# Side-chain replacements in a minibinder against an iron-sulfur subunit D protein

The target was a bacterial F420-non-reducing hydrogenase iron-sulfur subunit D domain-containing protein.

Target sequence: MAKQSEKKIVAFCCENSALKAAEALDGPAALEVLAAVELVRLPCTGKAETGLLLECLEKGHPGVLVLGCPADNCKFLVGSSRARKRVEVTRRLLKEAGLSEERVHMDFVSSVDAHRLGRIVREMQERLAALEPAPTPIGGKS

Starting binder sequence: GRRRRRLEELESFAEAIASADDVSDEEKVLFRLVIRNFPARVRRGGDRAAARARFRRGLAFLLRMPRLRRHLERNRGIILRAAQ

The two are predicted to dock like this:
Amino acid sequence: MAKQSEKKIVAFCCENSALKAAEALDGPAALEVLAAVELVRLPCTGKAETGLLLECLEKGHPGVLVLGCPADNCKFLVGSSRARKRVEVTRRLLKEAGLSEERVHMDFVSSVDAHRLGRIVREMQERLAALEPAPTPIGGKS
Amino acid sequence: GRRRRRLEELESFAEAIASADDVSDEEKVLFRLVIRNFPARVRRGGDRAAARARFRRGLAFLLRMPRLRRHLERNRGIILRAAQ
């Protein structure tokens, strides 16, 4: 049995882009994504607050993805820009706290690019596999 | 062993911090994230020296947080033992 977290990667998905791409996946690619990732719908990735991202890691998730609209598909032009800045802050806090900034990553996926979503998930799995296993949360002893 | 007992002390301290009214939720989360790097928690095959270094950096970061710093200083013995 693997020694890392039992929890999946959390992917906060813009409902107008990345979530639609995820819903369009089928076959083995869809199974691969669903096995690796817990998809969380957001109306806009600008709602991905720093505290929310940190709490995912504190609860034991090995990594967090924030998947926003590309600029040419963004219904709310500033949402992805705000999310990018919050991910940058979160990554800095993780580094200062002695954790890897690679545990939080942002990317952009159009609603019609389901294959790019699959690639992003695989790349995230590879980044996390190169890290030390995520330790158990404080409240989760044994 | 000795490292296991130190982890138990840290976990008890973390529970007290979780209940503190004068520490923000963000500070509580950051504290819990930092103590995850305590060497006794490193699983078989992990790099204990690297984990200790990350833990020490995290503690230095936490000491810059005024309200949490007060709790850390009041519990200096636990923190110093954990940092070794």

All structures and binding outcomes described here were computed rather than measured.

## Candidate 1: D25R/V29L

Adding D25R/V29L to the binder was predicted to make binding much tighter. In helix 2, D25 had made no steady contact, whereas R25 lay against target G51 and formed a salt bridge with E55. The longer L29 kept valine's contacts with target L54 and E58 and also reached G51 and E55. Complementary charge, fuller packing or both could explain the gain. This candidate became the parent.

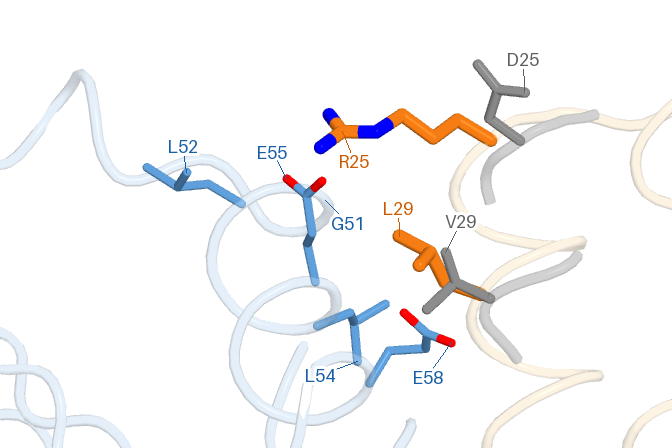
D25R/V29L near target G51, L54, E55 and E58, with old side chains gray, new ones orange and target residues blue. In every panel, a dashed line is a polar contact in that particular model; only those that persist from model to model count as bonds in the text.

## Candidate 2: R25D/E26S

In silico, R25D/E26S lowered affinity. Restoring aspartate removed the salt bridge to target E55, while the short S26 gave up target T50 and only grazed G51 and L54. The lost charge pair was a plausible cause, though not an isolated one. The parent stayed.

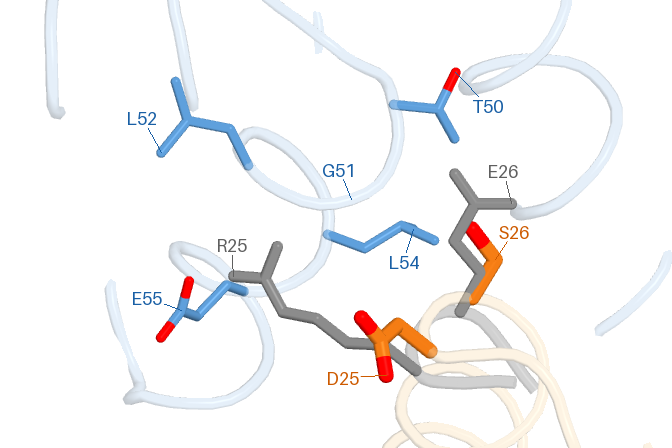
R25D/E26S near target T50, G51, L54 and E55.

## Candidate 3: I35V/R36G/N37D/A83L

Given I35V/R36G/N37D/A83L, the model expected improved binding. In helix 2, R36 had hydrogen-bonded to the backbone of target L57 and P135. The pose shifted, and G36 made a backbone-to-backbone hydrogen bond with target T136, perhaps because glycine let that loop approach. D37 settled against target L99 and P135, V35 kept target I138, and binder R41 gained a salt bridge to target E132. L83, in helix 4, made no steady contact. All four replacements were carried forward.

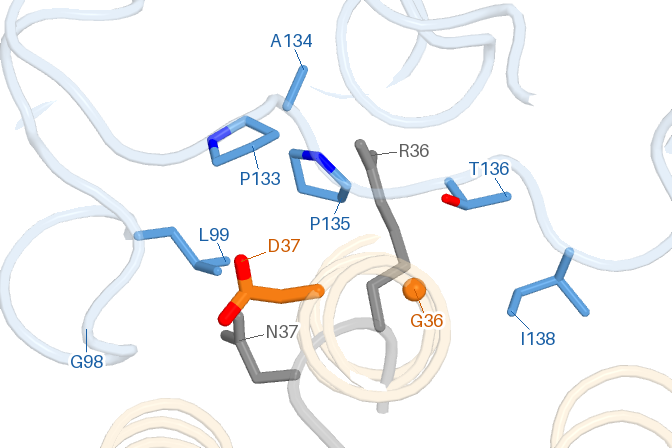
R36G/N37D near target L99, P135, T136 and I138.

## Candidate 4: R6G/R57Q

Introduced into the binder, R6G/R57Q compromised predicted affinity. In helix 3, Q57 lost arginine's hydrogen bond to the target K95 backbone, and binder G36 lost its bond to target T136. Position 6 made no steady contact either way, but glycine may have loosened helix 1. Neither replacement was kept.

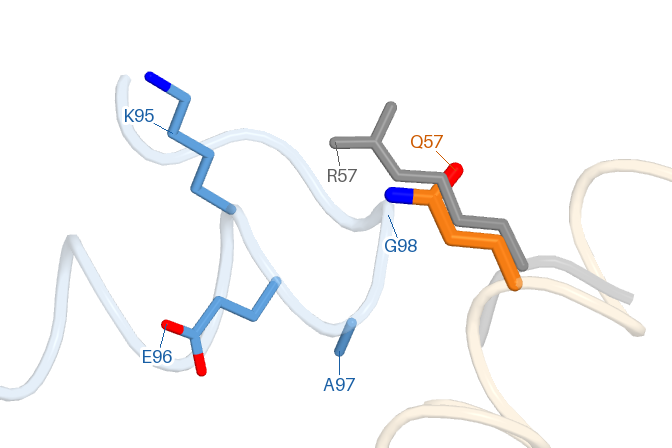
R57Q near target K95, E96, A97 and G98.

## Candidate 5: F31L/R57Q

Adding F31L/R57Q made little difference to predicted binding. Here Q57 preserved arginine's contacts with target K95 and G98, suggesting that they needed no positive charge. Position 31, in helix 2, had no steady target contact. Binder G36 again lost its hydrogen bond, this time without evident cost. The parent was retained.

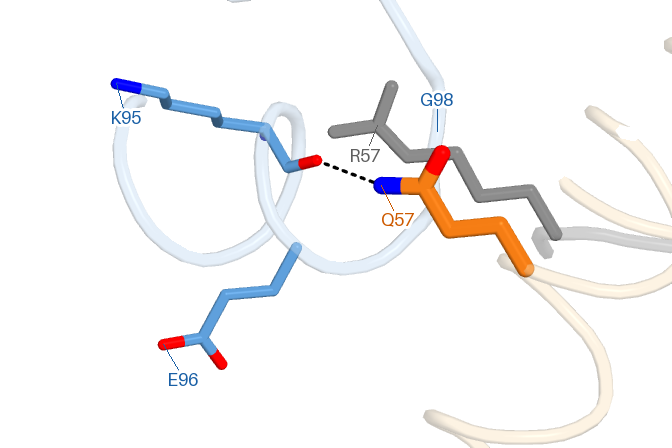
R57Q near target K95, E96 and G98.

## Candidate 6: E26L/L29K/L30Y/R41Y

In silico, E26L/L29K/L30Y/R41Y lowered affinity sharply. The binder could not be placed reliably, so its new contacts were unknown. In the parent, L29 and L30 both covered target L54, and L30 also reached L93. A charged lysine and a bulky tyrosine may have suited this nonpolar patch poorly. The candidate was dropped.

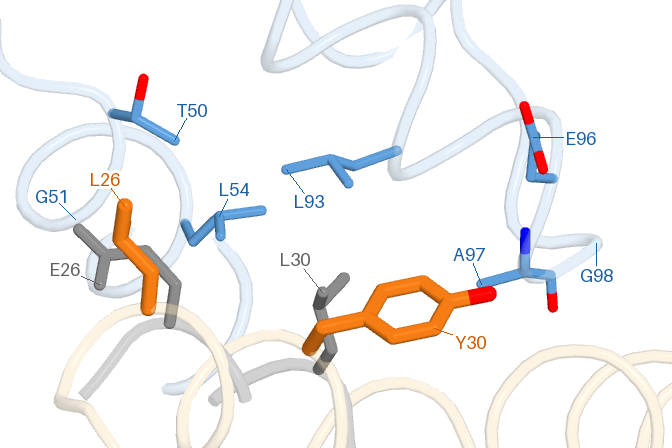
E26L/L30Y laid onto the parent's pose, near target T50, L54 and L93.

## Candidate 7: P39A/R57Q

Given P39A/R57Q, the model expected improved binding. A39 only brushed target T136, Q57 kept contact with target G98 but not the K95 hydrogen bond, and binder R54 gained packing against G98. These contacts explained little. Since R57Q had brought no gain in its other pairings, removing a helix-disrupting proline from helix 2 was the likelier cause. This became the parent.

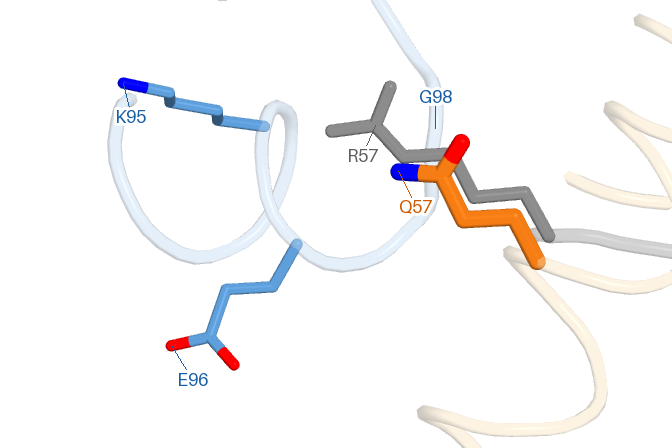
R57Q beside target K95, E96 and G98.

## Candidate 8: L29K/L33M/R44K/R64E

Introducing L29K/L33M/R44K/R64E severely compromised predicted affinity. K29 formed a salt bridge with target E58 but left G51, and binder R25 lost its hold on target G51 and E55. M33 traded target P135 for L99, while K44 preserved a salt bridge to target E132. In helix 3, R64E broke the pairing with target E96. L29K had now appeared in two large losses, which made it a suspect. The parent stayed.

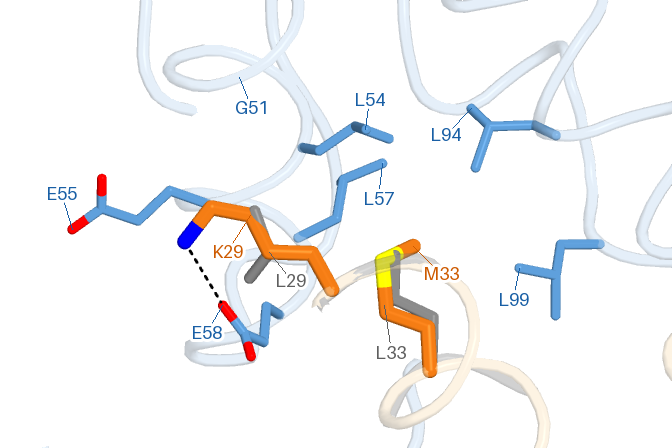
L29K/L33M near target G51, L54, E55, L57, E58 and L99.

## Candidate 9: I17V/R32H

Adding I17V/R32H left predicted binding about the same. In helix 2, H32 replaced the salt bridge to target E58 with a hydrogen bond and still touched I138, so a polar partner seemed sufficient. Position 17, in helix 1, made no steady contact. Neither replacement was adopted.

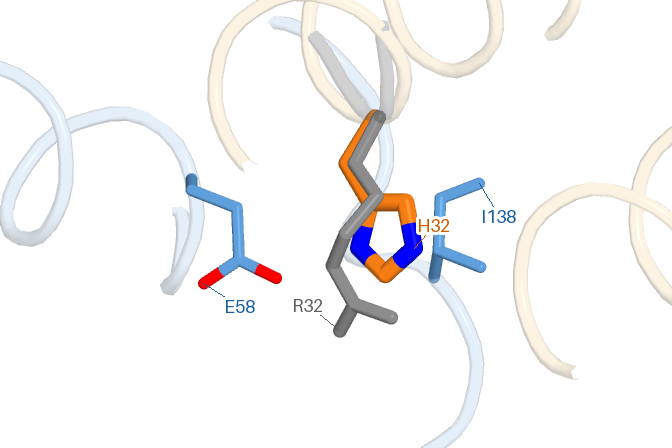
R32H near target E58 and I138.

## Candidate 10: R41F/R44H

In silico, R41F/R44H hardly altered affinity. Both helix 2 arginines had formed salt bridges with target E132, and neither new residue did. Binder R54 gained contact with E132 and may have compensated, or the bridges may have been worth little, as is common where water competes. The parent was unchanged.

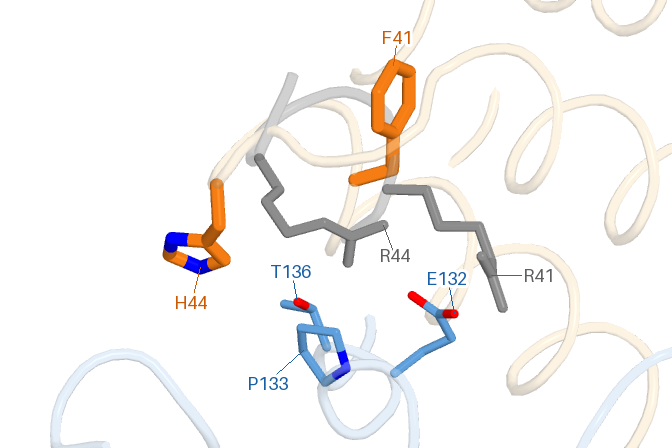
R41F/R44H near target E132, P133 and T136.

## Candidate 11: A14Y/G36S/R54N/G58V

Given A14Y/G36S/R54N/G58V, the model expected greatly diminished binding. S36 lost the backbone bond to target T136, and the shorter N54 no longer reached target G98. In helix 1, Y14 only skimmed target E58. In helix 3, V58 met target A97, while binder L30 moved off target L54 and L93 onto A97. Added bulk at the two glycines may have disturbed the packing. The candidate was discarded.

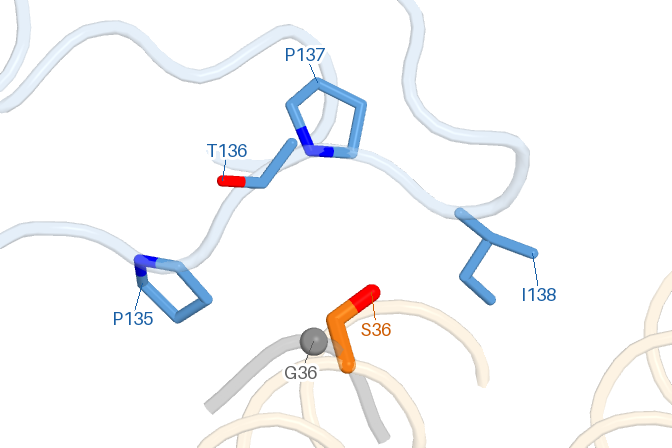
G36S near target P135, T136, P137 and I138.

## Candidate 12: E26R/V34A

Introduced into helix 2, E26R/V34A roughly conserved predicted affinity. Position 26 switched from target L54 to L93, and A34, like valine, scarcely reached target A97 and L99. Both positions appeared tolerant, even of a charge reversal at 26. The parent stayed.

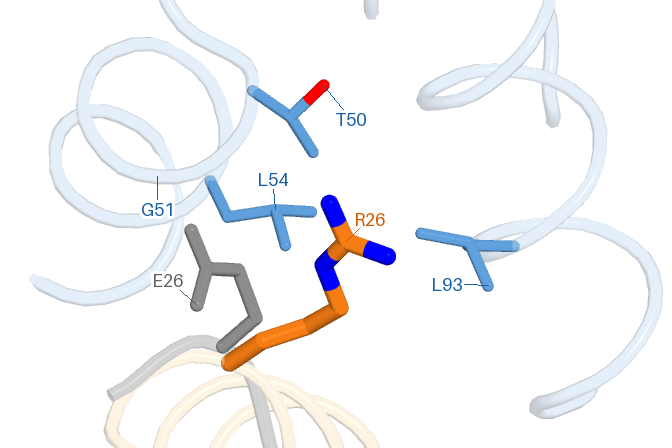
E26R near target T50, G51, L54 and L93.

## Candidate 13: V34I/R43D/G58L/F61Y

Adding V34I/R43D/G58L/F61Y was predicted to make binding much weaker. In helix 3, Y61 gained a hydrogen bond to target E96 but lost phenylalanine's contact with L93. The larger I34 and L58 met target L99 and G98, respectively, while binder L33 lost target L54. Position 43 remained marginal. Crowding may have displaced useful nonpolar contacts, though no single replacement could be blamed. None was kept.

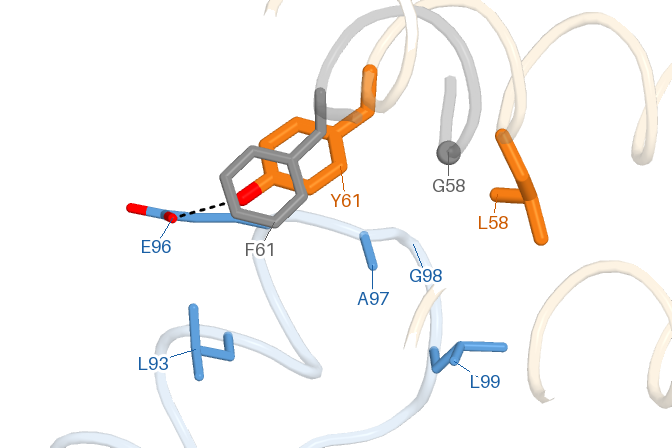
G58L/F61Y near target L93, E96, A97 and G98.

## Candidate 14: R25K/R41Y

In silico, R25K/R41Y left affinity essentially unaltered. K25 lost target G51 but kept the E55 salt bridge, suggesting that charge mattered more than shape here. Y41 gave up the bridge to target E132 with no apparent penalty. The parent was retained.

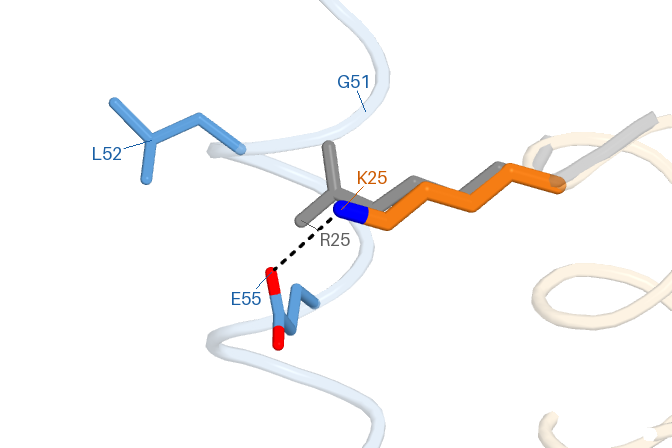
R25K near target G51, L52 and E55.

## Candidate 15: A40K/R64Q

Given A40K/R64Q, the model expected similar binding. K40 reached from helix 2 to target P133, while Q64 lost the salt bridge to target E96. Either both effects were small or they cancelled. The parent stayed.

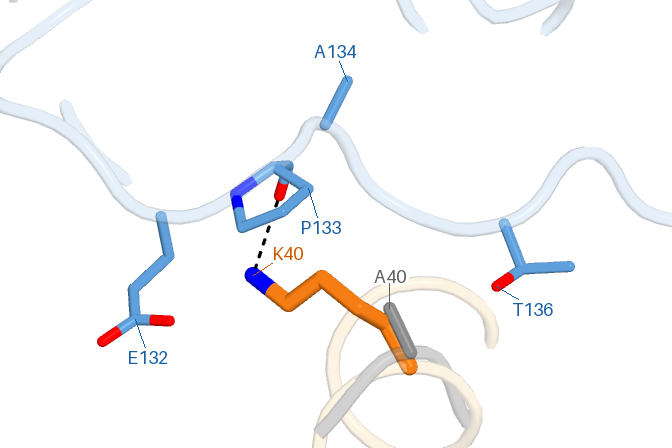
A40K near target E132, P133, A134 and T136.

## Candidate 16: D37Q/R41S

Introducing D37Q/R41S roughly conserved predicted affinity. Q37 still rested against target L99 and P135, and gained a hydrogen bond to the target G98 backbone as binder R54 lost its own, possibly an even exchange. S41 gave up the salt bridge to target E132. Neither replacement was carried forward.

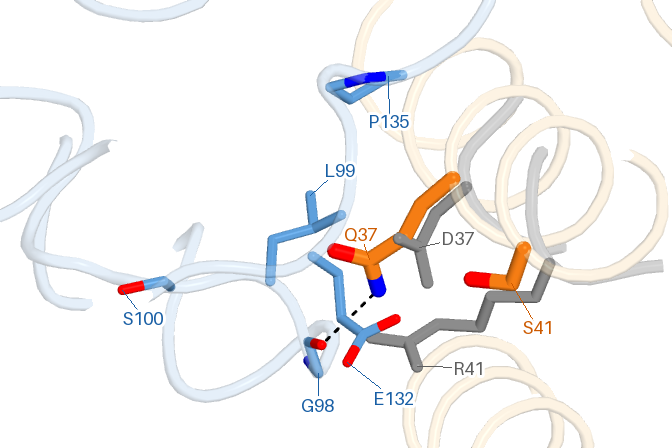
D37Q/R41S near target G98, L99, E132 and P135.

## What this target wants from a binder

The best design was candidate 7, which carried D25R/V29L/I35V/R36G/N37D/P39A/R57Q/A83L. It had a confidently modelled interface and was predicted to bind far better than the starting design.

Final sequence: GRRRRRLEELESFAEAIASADDVSREEKLLFRLVVGDFAARVRRGGDRAAARARFRQGLAFLLRMPRLRRHLERNRGIILRALQ

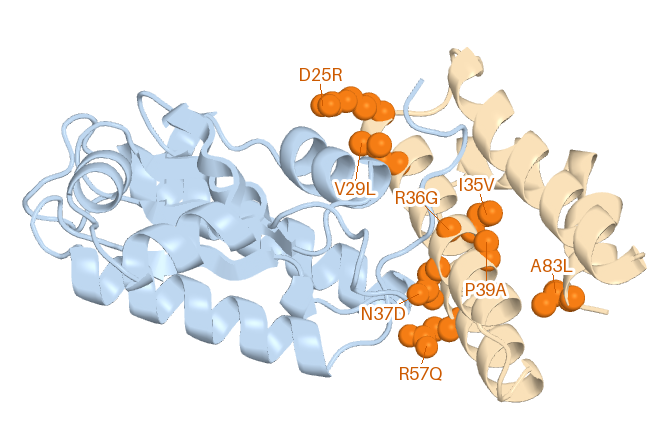
The final complex, with the target pale blue, the binder pale orange and side chains that differ from the start as orange spheres.

The predictions favored a nonpolar core, with binder L29, L30 and L33 around target L54, and binder F61 against target L93 and A97. Beside it, they favored arginine or lysine at binder position 25 for target E55, and accepted arginine or histidine at 32 for target E58. Along the target's P135–I138 loop, the preferred binder had glycine at 36, a polar residue at 37 and alanine rather than proline at 39. Salt bridges from binder positions 41, 44 and 64 appeared dispensable.

Because replacements came in groups, what to avoid remained an inference. The predictions disfavored combinations that put an acid at binder position 25, lysine at 29, tyrosine at 30 or 61, glycine at 6, or extra bulk at G36 and G58.